# Designing a minibinder against a putative Actinomycetes transcriptional regulator

A phenylalanine on one of the target's strands offers a binder two things at once: backbone groups to pair with and an aromatic ring to cover. The target is a putative transcriptional regulator from Actinomycetes, possibly a single domain of it, and the binder has 65 residues. All structures and binding effects here are computed estimates that only experiments could confirm.

Target: MRKRGVGTQVVQGPVHRPIELTSLFDDLAKAGQNPTTTLLEYRVGAPTEDVARELNLLGKEDVATIRRLRLSNGEPLALMTNHLPASLAPGPEELETHGLYQSLRTRGVHIRLARQRIGAKAADRAEAALLDEKVRAPLLTMNRTAFDDEGRVVEFGSHVYRATMYHFDMTVVDR

Starting binder: SNILDLDFTLLTVIDMLSKNGNPTDVDVTVYRDEDGKLKAVLSSEEPIDEESALKILIAALILMD

Folding the sequences together gives this model.
């Protein structure tokens, strides 16, 4: 079919006007219970060099590292690790009842751009145990760097998702 | 305008990213333009057909927290 040499790009994306992403999540919720999140780890301290680089930290700023298990109807969906400058991070109690990006928005942090690297891996033993998968089960990986409307990095995330728990049945309207 | 019906899982996406036994990462940047419209740019070292690119973009959008 159509291919663009090396590095295919979609400038406008597949949607020429906003599709209600909220309505898509609502449809998933109607098909089952709303996703829930279990907090596995919440730690504040000095970041690794890689995390500091991804967060574009110019000084020695503390970082909150947050690990969460996402579930639907008691079934694990995803493991999410997120790093934020400590000054922006919601507390662990808030994260048990609210989503991370919801919490950021209510705190005045507005994400304008997310740069994501999508890949695949085989589940290691720890991932398999937490996700109720076999070791070596296929997982989708997502590394994300999120920027606010001033171009500052507010969050760096590393997520893995189960292959068969997400089903997309949707209609896309193109201009 | 065109209407396109899609029916896929993340396994579909994983299979695209593992072609020939060699994982290939895909970069997806999602942003809002000055009018508030949601836009995406996809980049890959390997050529990707339009339908596969669309599935990857949709997954990237929906998996944003």
């Amino acid at each position: 079919m159509r291919k663009r040499g090396v590095g295919t790009q979609v400038v406008q994306g597949p949607v020429h006007r906003p599709i209600e992403l909220t309505s898509l999540f609502d449809d998933l919720a109607k098909a089952g219970q709303n996703p829930t999140t279990t907090l596995l780890e919440y730690r504040v301290g000095a970041p690794t060099e890689d995390v500091a680089r991804e967060l574009n930290l110019l000084g020695k700023e503390d970082v909150a590292t947050i690990r969460r298990l996402r579930l639907s109807n008691g079934e694990p969906l995803a493991l999410m690790t997120n790093h934020l400058p400590a000054s922006l991070a919601p507390g662990p109690e808030e994260l048990e009842t609210h989503g991370l990006y919801q919490s950021l928005r209510t705190r005045g942090v507005h994400i304008r751009l997310a740069r994501q690297r999508i890949g695949a891996k085989a589940a290691d033993r720890a991932e398999a145990a937490l996700l109720d998968e076999k070791v070596r089960a296929p997982l989708l990986t997502m590394n994300r760097t999120a920027f606010d409307d001033e171009g500052r990095v507010v969050e760096f995330g590393s997520h893995v998702y189960r292959a068969t728990m997400y089903h997309f049945d949707m209609t896309v309207v193109d201009r | 305008s065109n209407i396109l019906d899609l029916d896929f899982t993340l396994l579909t996406v994983i299979d695209m990213l593992s072609k020939n036994g060699n994982p290939t990462d895909v970069d997806v940047t999602v942003y809002r333009d000055e009018d508030g419209k949601l836009k995406a740019v996809l980049s890959s070292e390997e050529p990707i057909d339009e339908e596969s690119a669309l599935k990857i973009l949709i997954a990237a959008l929906i998996l944003m927290d």

The phenylalanine is Phe168. The binder's first strand pairs with the target from there to Asp174, and its second strand pairs with the target from Arg112 to Ile118. Its helices cover hydrophobic residues including the target's Leu140, Tyr161 and Phe168. Each round mutates the working design, the best binder so far, and is judged against it.

## Round 1: L10Y+A60F

Next to the working design, L10Y+A60F is predicted to bind far worse. The binder's Leu10 nestles among the target's Tyr161, Ala163, Tyr166 and Phe168. Tyrosine reaches Leu140 but loses both its packing and its backbone hydrogen bond with Tyr166. At binder position 60, phenylalanine presses against the target's Gln116, Ile118 and Met142, where alanine had little contact. Either ring may crowd the interface, and both are dropped.

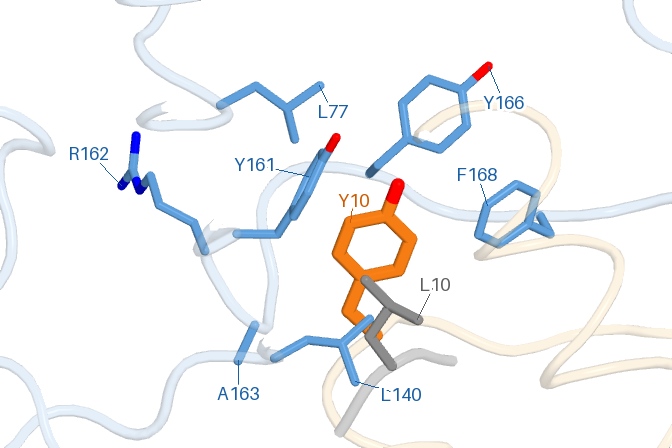
L10Y near the target's Tyr161, Tyr166 and Phe168, with the old side chain gray, the new one orange and target residues blue. These views use one predicted model apiece and draw its polar contacts as dashes; only those that persist from model to model count as bonds in the text.

## Round 2: L4R+L38W

The L4R+L38W change seems to help predicted binding. The binder's Arg4 keeps the first strand's backbone bond to the target's Val172 and brings positive charge near Asp174, though no salt bridge appears in this model. On the third strand, Trp38 trades leucine's contact with the target's Leu21 for one with Arg112, whose long side chain can suit a broad ring. The credit cannot be divided, and both mutations enter the working design.

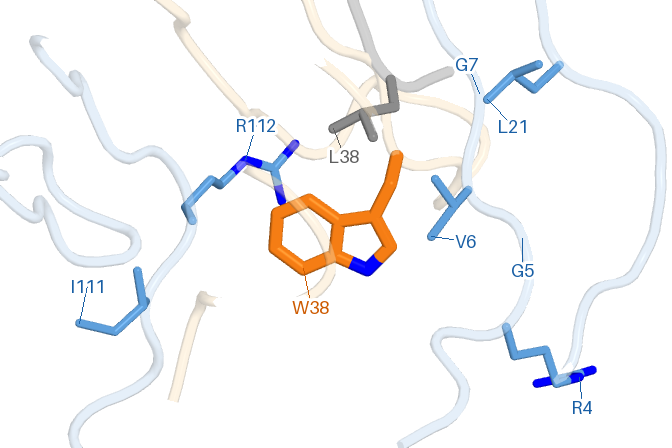
L38W with the target's Leu21, Ile111 and Arg112.

## Round 3: V30I+L42K+I48V

Predicted affinity for V30I+L42K+I48V goes down sharply. The binder's Val30 had paired with the backbone of the target's Ala114, while its Leu42 and Ile48 contributed little contact. The variant cannot be placed reliably on the target, so there are no new contacts to explain the loss.

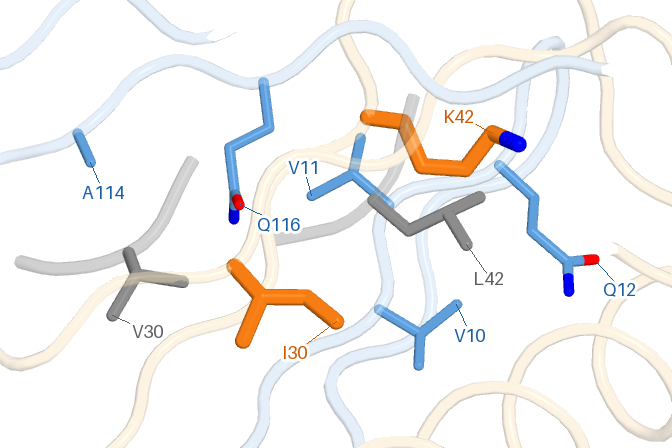
V30I and L42K laid onto the earlier design's pose, near the target's Val11, Ala114 and Gln116.

## Round 4: Y31I+W38L+I58M

For Y31I+W38L+I58M, the computed affinity declines. The binder's Ile31 still touches the target's Leu113, and its Met58 still touches Met170. Restoring Leu38 gives up the target's Arg112 and returns to Leu21. That fits a benefit from tryptophan, although the other mutations could also be responsible.

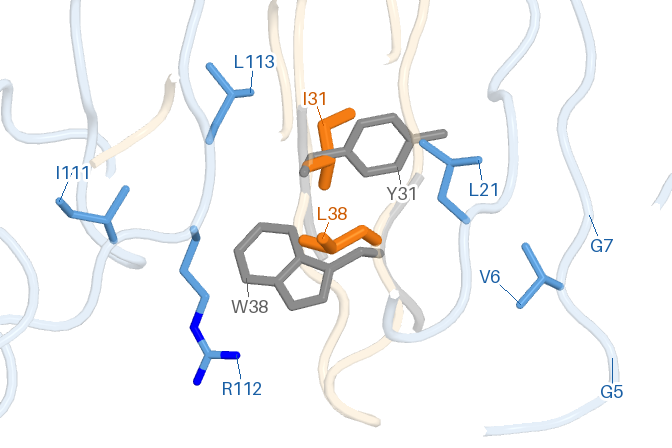
W38L and Y31I with the target's Leu21, Arg112 and Leu113.

## Round 5: L10V+L63M

With L10V+L63M, the binder ranks below the working design in predicted affinity. The shorter Val10 loses the target's Tyr161 and Phe168, along with the backbone bond to Ala163. The binder's Met63 gains Ile118, Leu140 and a hydrogen bond to Arg144, but leaves Tyr166. Taken with round 1, this suggests that leucine's size suits the pocket around binder position 10, though neither replacement comes alone.

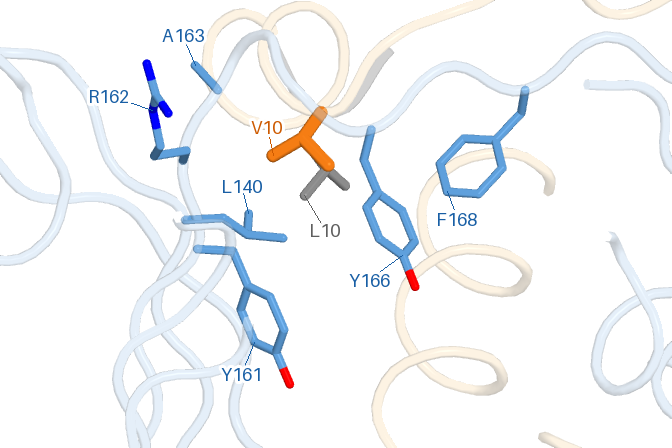
L10V among the target's Leu140, Tyr161, Ala163 and Phe168.

## Round 6: L6R+L57S

The L6R+L57S variant is predicted to bind less strongly. The binder's Arg6 keeps the backbone bond to the target's Met170 and lies against its side chain, putting a charge on a hydrophobic surface. In the second helix, Ser57 loses leucine's contact with the target's Thr8. The binder moves, and its Leu10 separates from Tyr166. Replacing two leucines with polar residues plausibly weakens the packing.

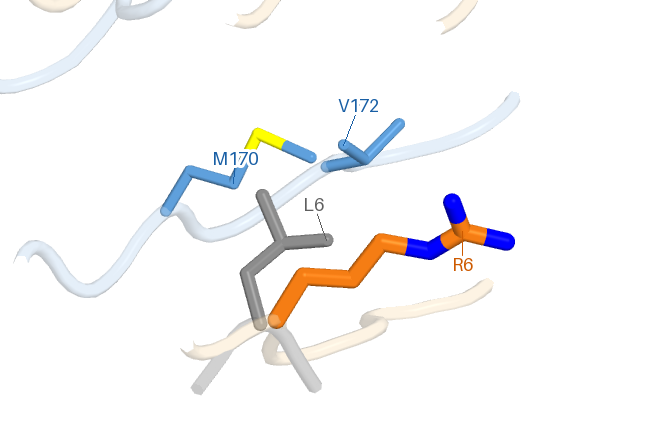
L6R beside the target's Met170 and Val172.

## Round 7: I14F+L42V+I48G

Compared with the working design, I14F+L42V+I48G is expected to bind much worse. The binder's Ile14 fits against the target's Pro138, Leu139, Leu140 and Ala163. Phenylalanine keeps only Pro138 and adds Ala120, while binder positions 42 and 48 remain marginal. The binder is displaced, and its Leu10 loses the backbone bonds to Ala163 and Tyr166. The ring may be too bulky to let the first helix settle.

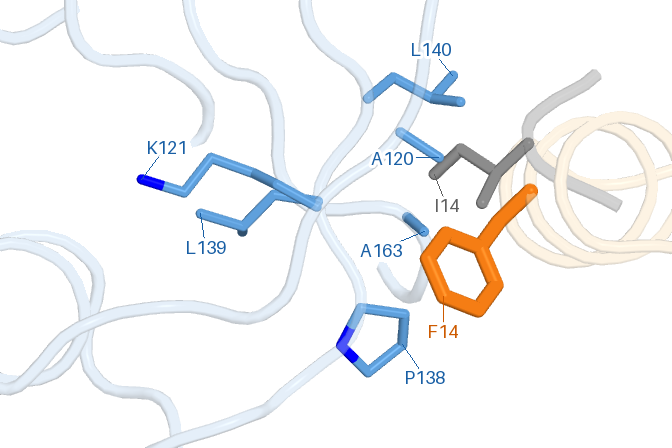
I14F with the target's Ala120, Pro138, Leu140 and Ala163.

## Round 8: V30M+D49N

The V30M+D49N change seems to hurt modelled binding. The binder's Met30 keeps the backbone bond to the target's Ala114, and loop position 49 stays clear of the target with either residue. The contacts do not explain this result, though valine generally suits a strand better than methionine does.

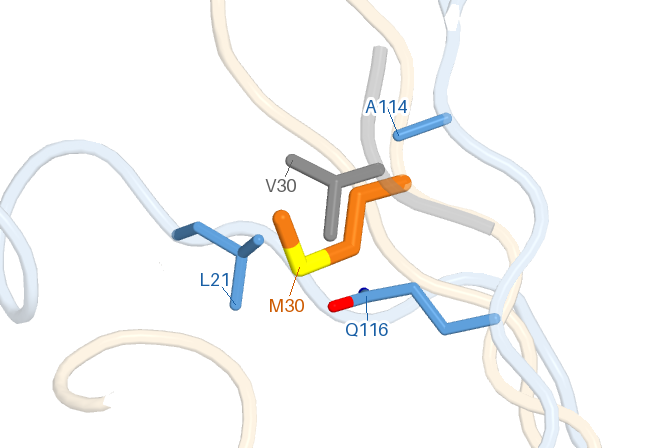
V30M near the target's Leu21, Ala114 and Gln116.

## Round 9: V28A+L42V

Predicted affinity for V28A+L42V goes down. The binder's Ala28 still pairs with the target's Gln116 but no longer reaches Ile118, and its Val42 only grazes Val15. The binder's Leu10 also loses Phe168 and its backbone bonds to the target. Trimming the second strand may loosen the neighboring packing.

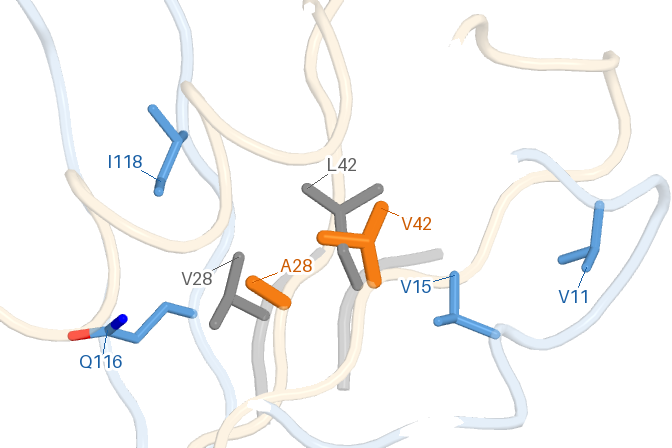
V28A and L42V with the target's Val15, Gln116 and Ile118.

## Round 10: D7S+D25E+D65E

For D7S+D25E+D65E, the computed affinity improves. The binder's Asp7 hydrogen-bonds to the target's His167 but sits close to the negative Asp169. Serine gives up the bond and removes the like-charge pairing, which may be a favorable trade. The binder's Glu25 still rests against Arg117, and its Glu65 only brushes Arg70 and Tyr101, as aspartate did. No mutation is isolated, and all three join the working design.

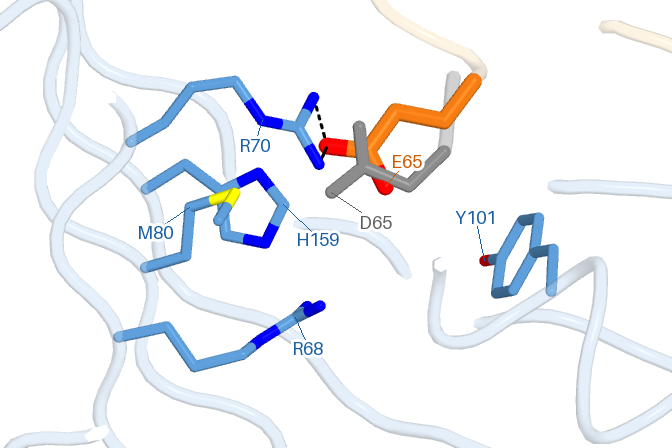
D65E near the target's Arg68, Arg70 and Tyr101.

## Round 11: N2K+K55M+I58Q

With N2K+K55M+I58Q, the binder is expected to fall below the working design. Its first strand relocates: Lys2 forms a salt bridge with the target's Asp27, and the bonds to Thr171, Val172 and Asp174 disappear. The binder's Gln58 loses isoleucine's contacts with Leu21 and Met170, while its position 55 stays off the interface. The new salt bridge apparently cannot repay the lost pairing and packing.

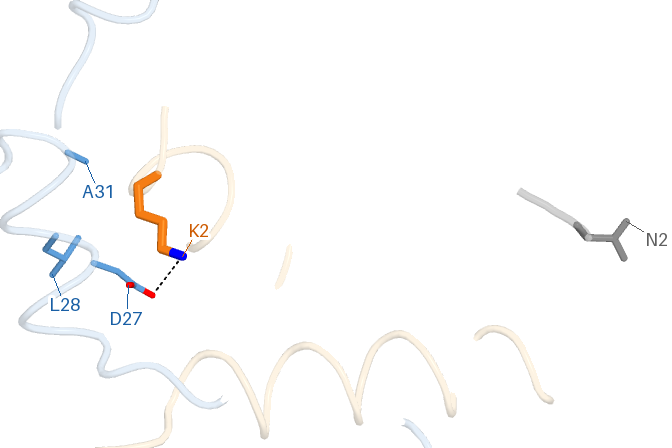
N2K, with the old binder laid onto the new pose, near the target's Asp27, Leu28 and Ala31.

## Round 12: R4K+V28A+L42M

The R4K+V28A+L42M variant is expected to bind more weakly. In the working design, the binder's Arg4 now forms a salt bridge with the target's Asp174. Lysine keeps the charge and the backbone bond to Val172, but not the bridge. The binder's Ala28 still pairs with Gln116, whereas its Met42 loses the backbone bond to Val15, and the binder sits differently. Either lost interaction could contribute.

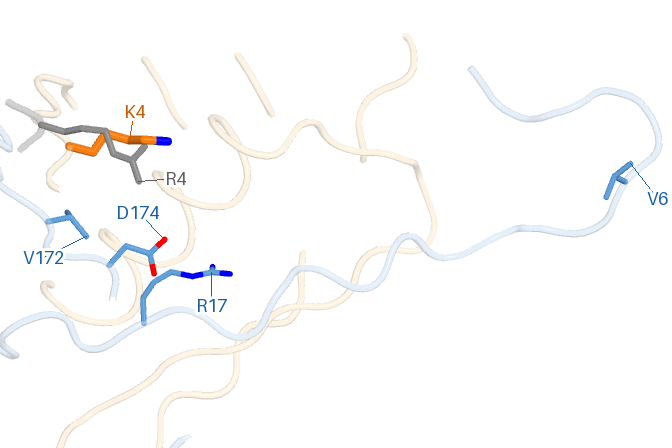
R4K with the target's Val172 and Asp174.

## Round 13: R4K+L54G+I58T

Next to the working design, R4K+L54G+I58T is predicted to bind worse. The binder's Lys4 again misses the target's Asp174, hinting that arginine's longer reach and forked tip matter. In the second helix, Gly54 loses the target's Ile19, and Thr58 keeps Met170 but loses Leu21. Both remove hydrophobic surface, and glycine also tends to destabilize helices.

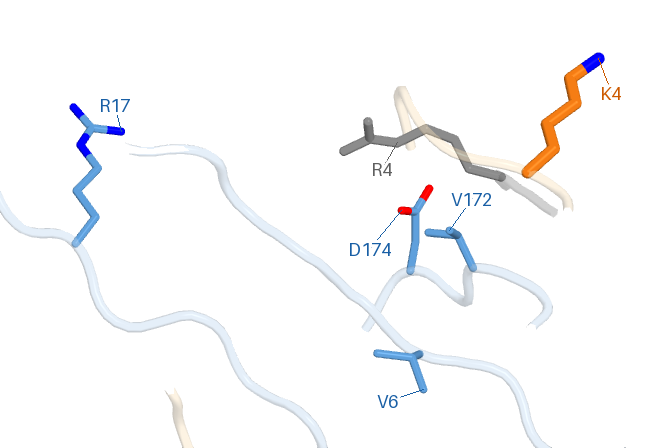
R4K near the target's Arg17, Val172 and Asp174.

## Round 14: L6V+D27N

The L6V+D27N change seems to weaken predicted binding. The binder's Val6 retains the backbone bond to the target's Met170. On the second strand, neutral Asn27 loses aspartate's salt bridge to the target's Arg117. The bridge from the binder's Arg4 to Asp174 also disappears, so the cost could lie on either strand.

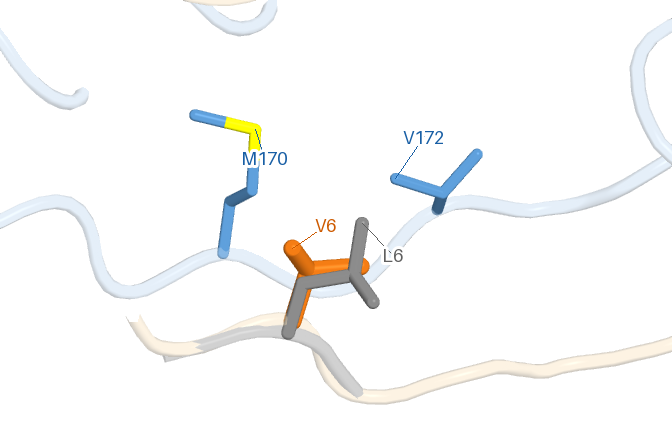
L6V beside the target's Met170 and Val172.

## Round 15: K37V+I58Q

Predicted affinity for K37V+I58Q drops steeply. The binder's Val37 cannot make lysine's salt bridge with the target's Glu20, and its Gln58 leaves Leu21 and Met170. The binder repositions, and its first strand lets go of Val172 and Asp174. Removing both a charge pair and a hydrophobic contact from this stretch of the target may unseat it.

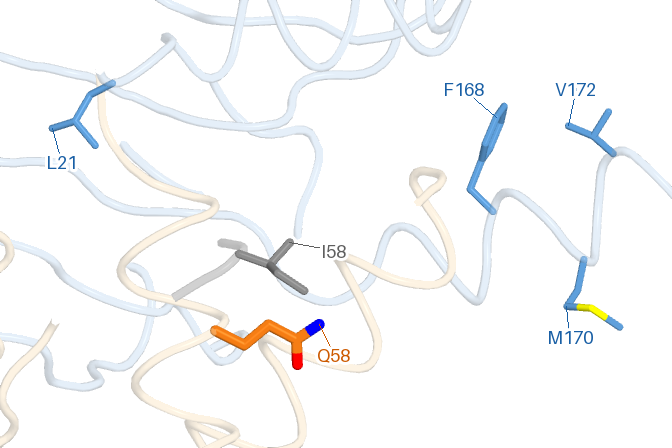
I58Q with the target's Leu21, Phe168, Met170 and Val172.

## Round 16: K39E+I58Q

For K39E+I58Q, the computed affinity declines markedly. The binder's Lys39 also forms a salt bridge with the target's Glu20, which the negative glutamate cannot replace. Its Gln58 touches Met170 this time but still misses Leu21. The shared I58Q prevents a clean reading of either lysine, although both results fit a preference for positive charge near Glu20.

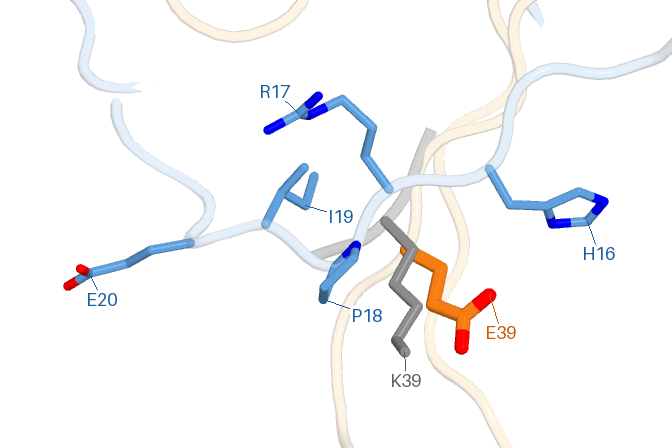
K39E alongside the target's Arg17, Ile19 and Glu20.

## Round 17: S44L+L54M

With S44L+L54M, the binder ranks below the working design in modelled binding. Its Leu44 gains a backbone bond to the target's Pro14, its Met54 keeps the contact with Ile19, and its Glu65 gains a salt bridge to Arg68. These contacts do not account for the decline, a reminder that added interactions need not improve a prediction.

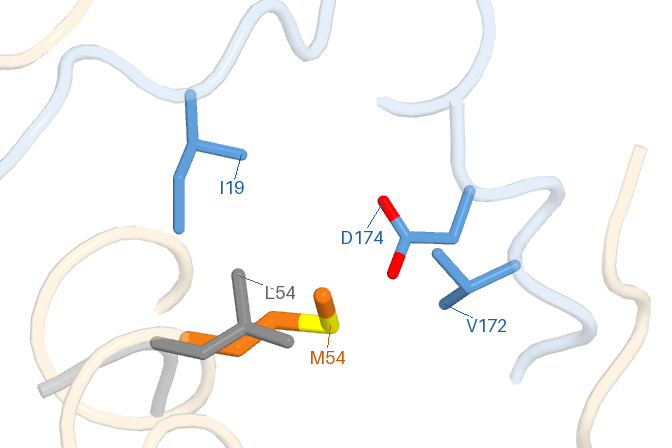
L54M with the target's Ile19, Val172 and Asp174.

## Round 18: L11K+D27N

The L11K+D27N variant is predicted to bind about as strongly as the working design, which stays unchanged. The binder's Lys11 preserves leucine's backbone bond to the target's Ala163 and its contacts with Ala163 and Thr164, perhaps through its hydrocarbon stem. The binder's Asn27 again loses Arg117. That salt bridge may therefore be dispensable, which points toward L6V in round 14, unless Lys11 compensates here.

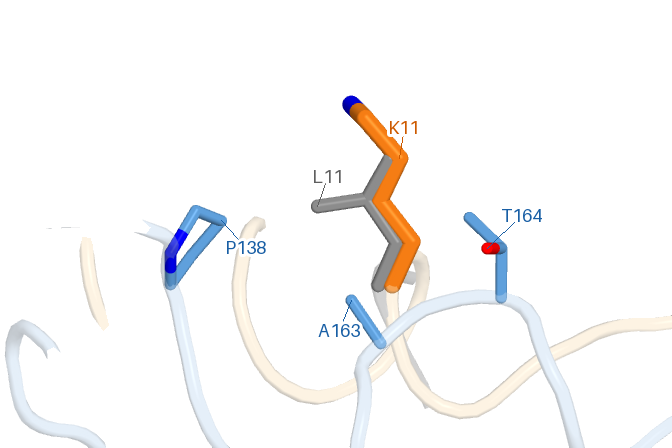
L11K near the target's Pro138, Ala163 and Thr164.

## The final design

The best design overall comes from round 10 and carries L4R+D7S+D25E+L38W+D65E. It is predicted to bind far better than the starting binder, and its interface is modelled with confidence.

Final binder: SNIRDLSFTLLTVIDMLSKNGNPTEVDVTVYRDEDGKWKAVLSSEEPIDEESALKILIAALILME

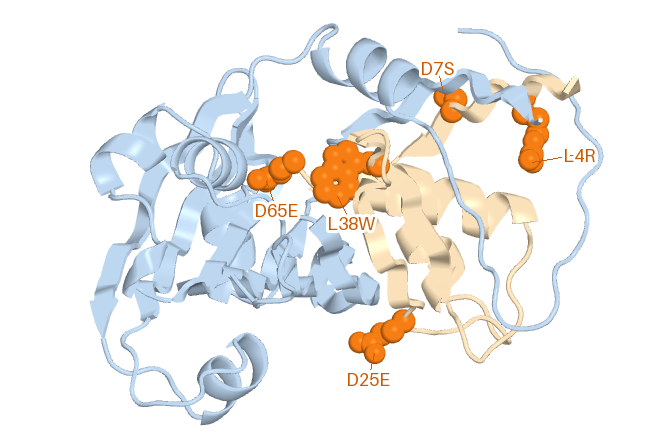
The whole final complex, with the target pale blue, the binder pale orange and side chains that differ from the start as orange spheres.

## What this target wants from a binder

The predictions favor backbone pairing along two target strands: binder positions 2, 4, 6 and 8 with Asp174 through Phe168, and positions 26, 28, 30 and 32 with Ile118 through Arg112. Leu6, Val28 and Val30 appear worth keeping on these binder strands.

They also favor medium-sized aliphatic side chains on the helices. The binder's Leu10 fills the pocket by Tyr161 and Phe168, its Ile14 covers Pro138 and Leu140, and its Ile58 spans Leu21 and Met170. Its Trp38 lies near the target's Ile111 and Arg112, while position 11 appears to tolerate lysine.

For charge, the favored design places arginine at binder position 4 opposite Asp174, lysines at 37 and 39 opposite Glu20, and a neutral residue at 7 beside Asp169. Since mutations always come in groups, these assignments remain inferences. The predictions argue against aromatic rings at binder positions 10 and 14, smaller side chains at 10 and 28, polar residues at 58, and loss of positive charge facing the target's Glu20.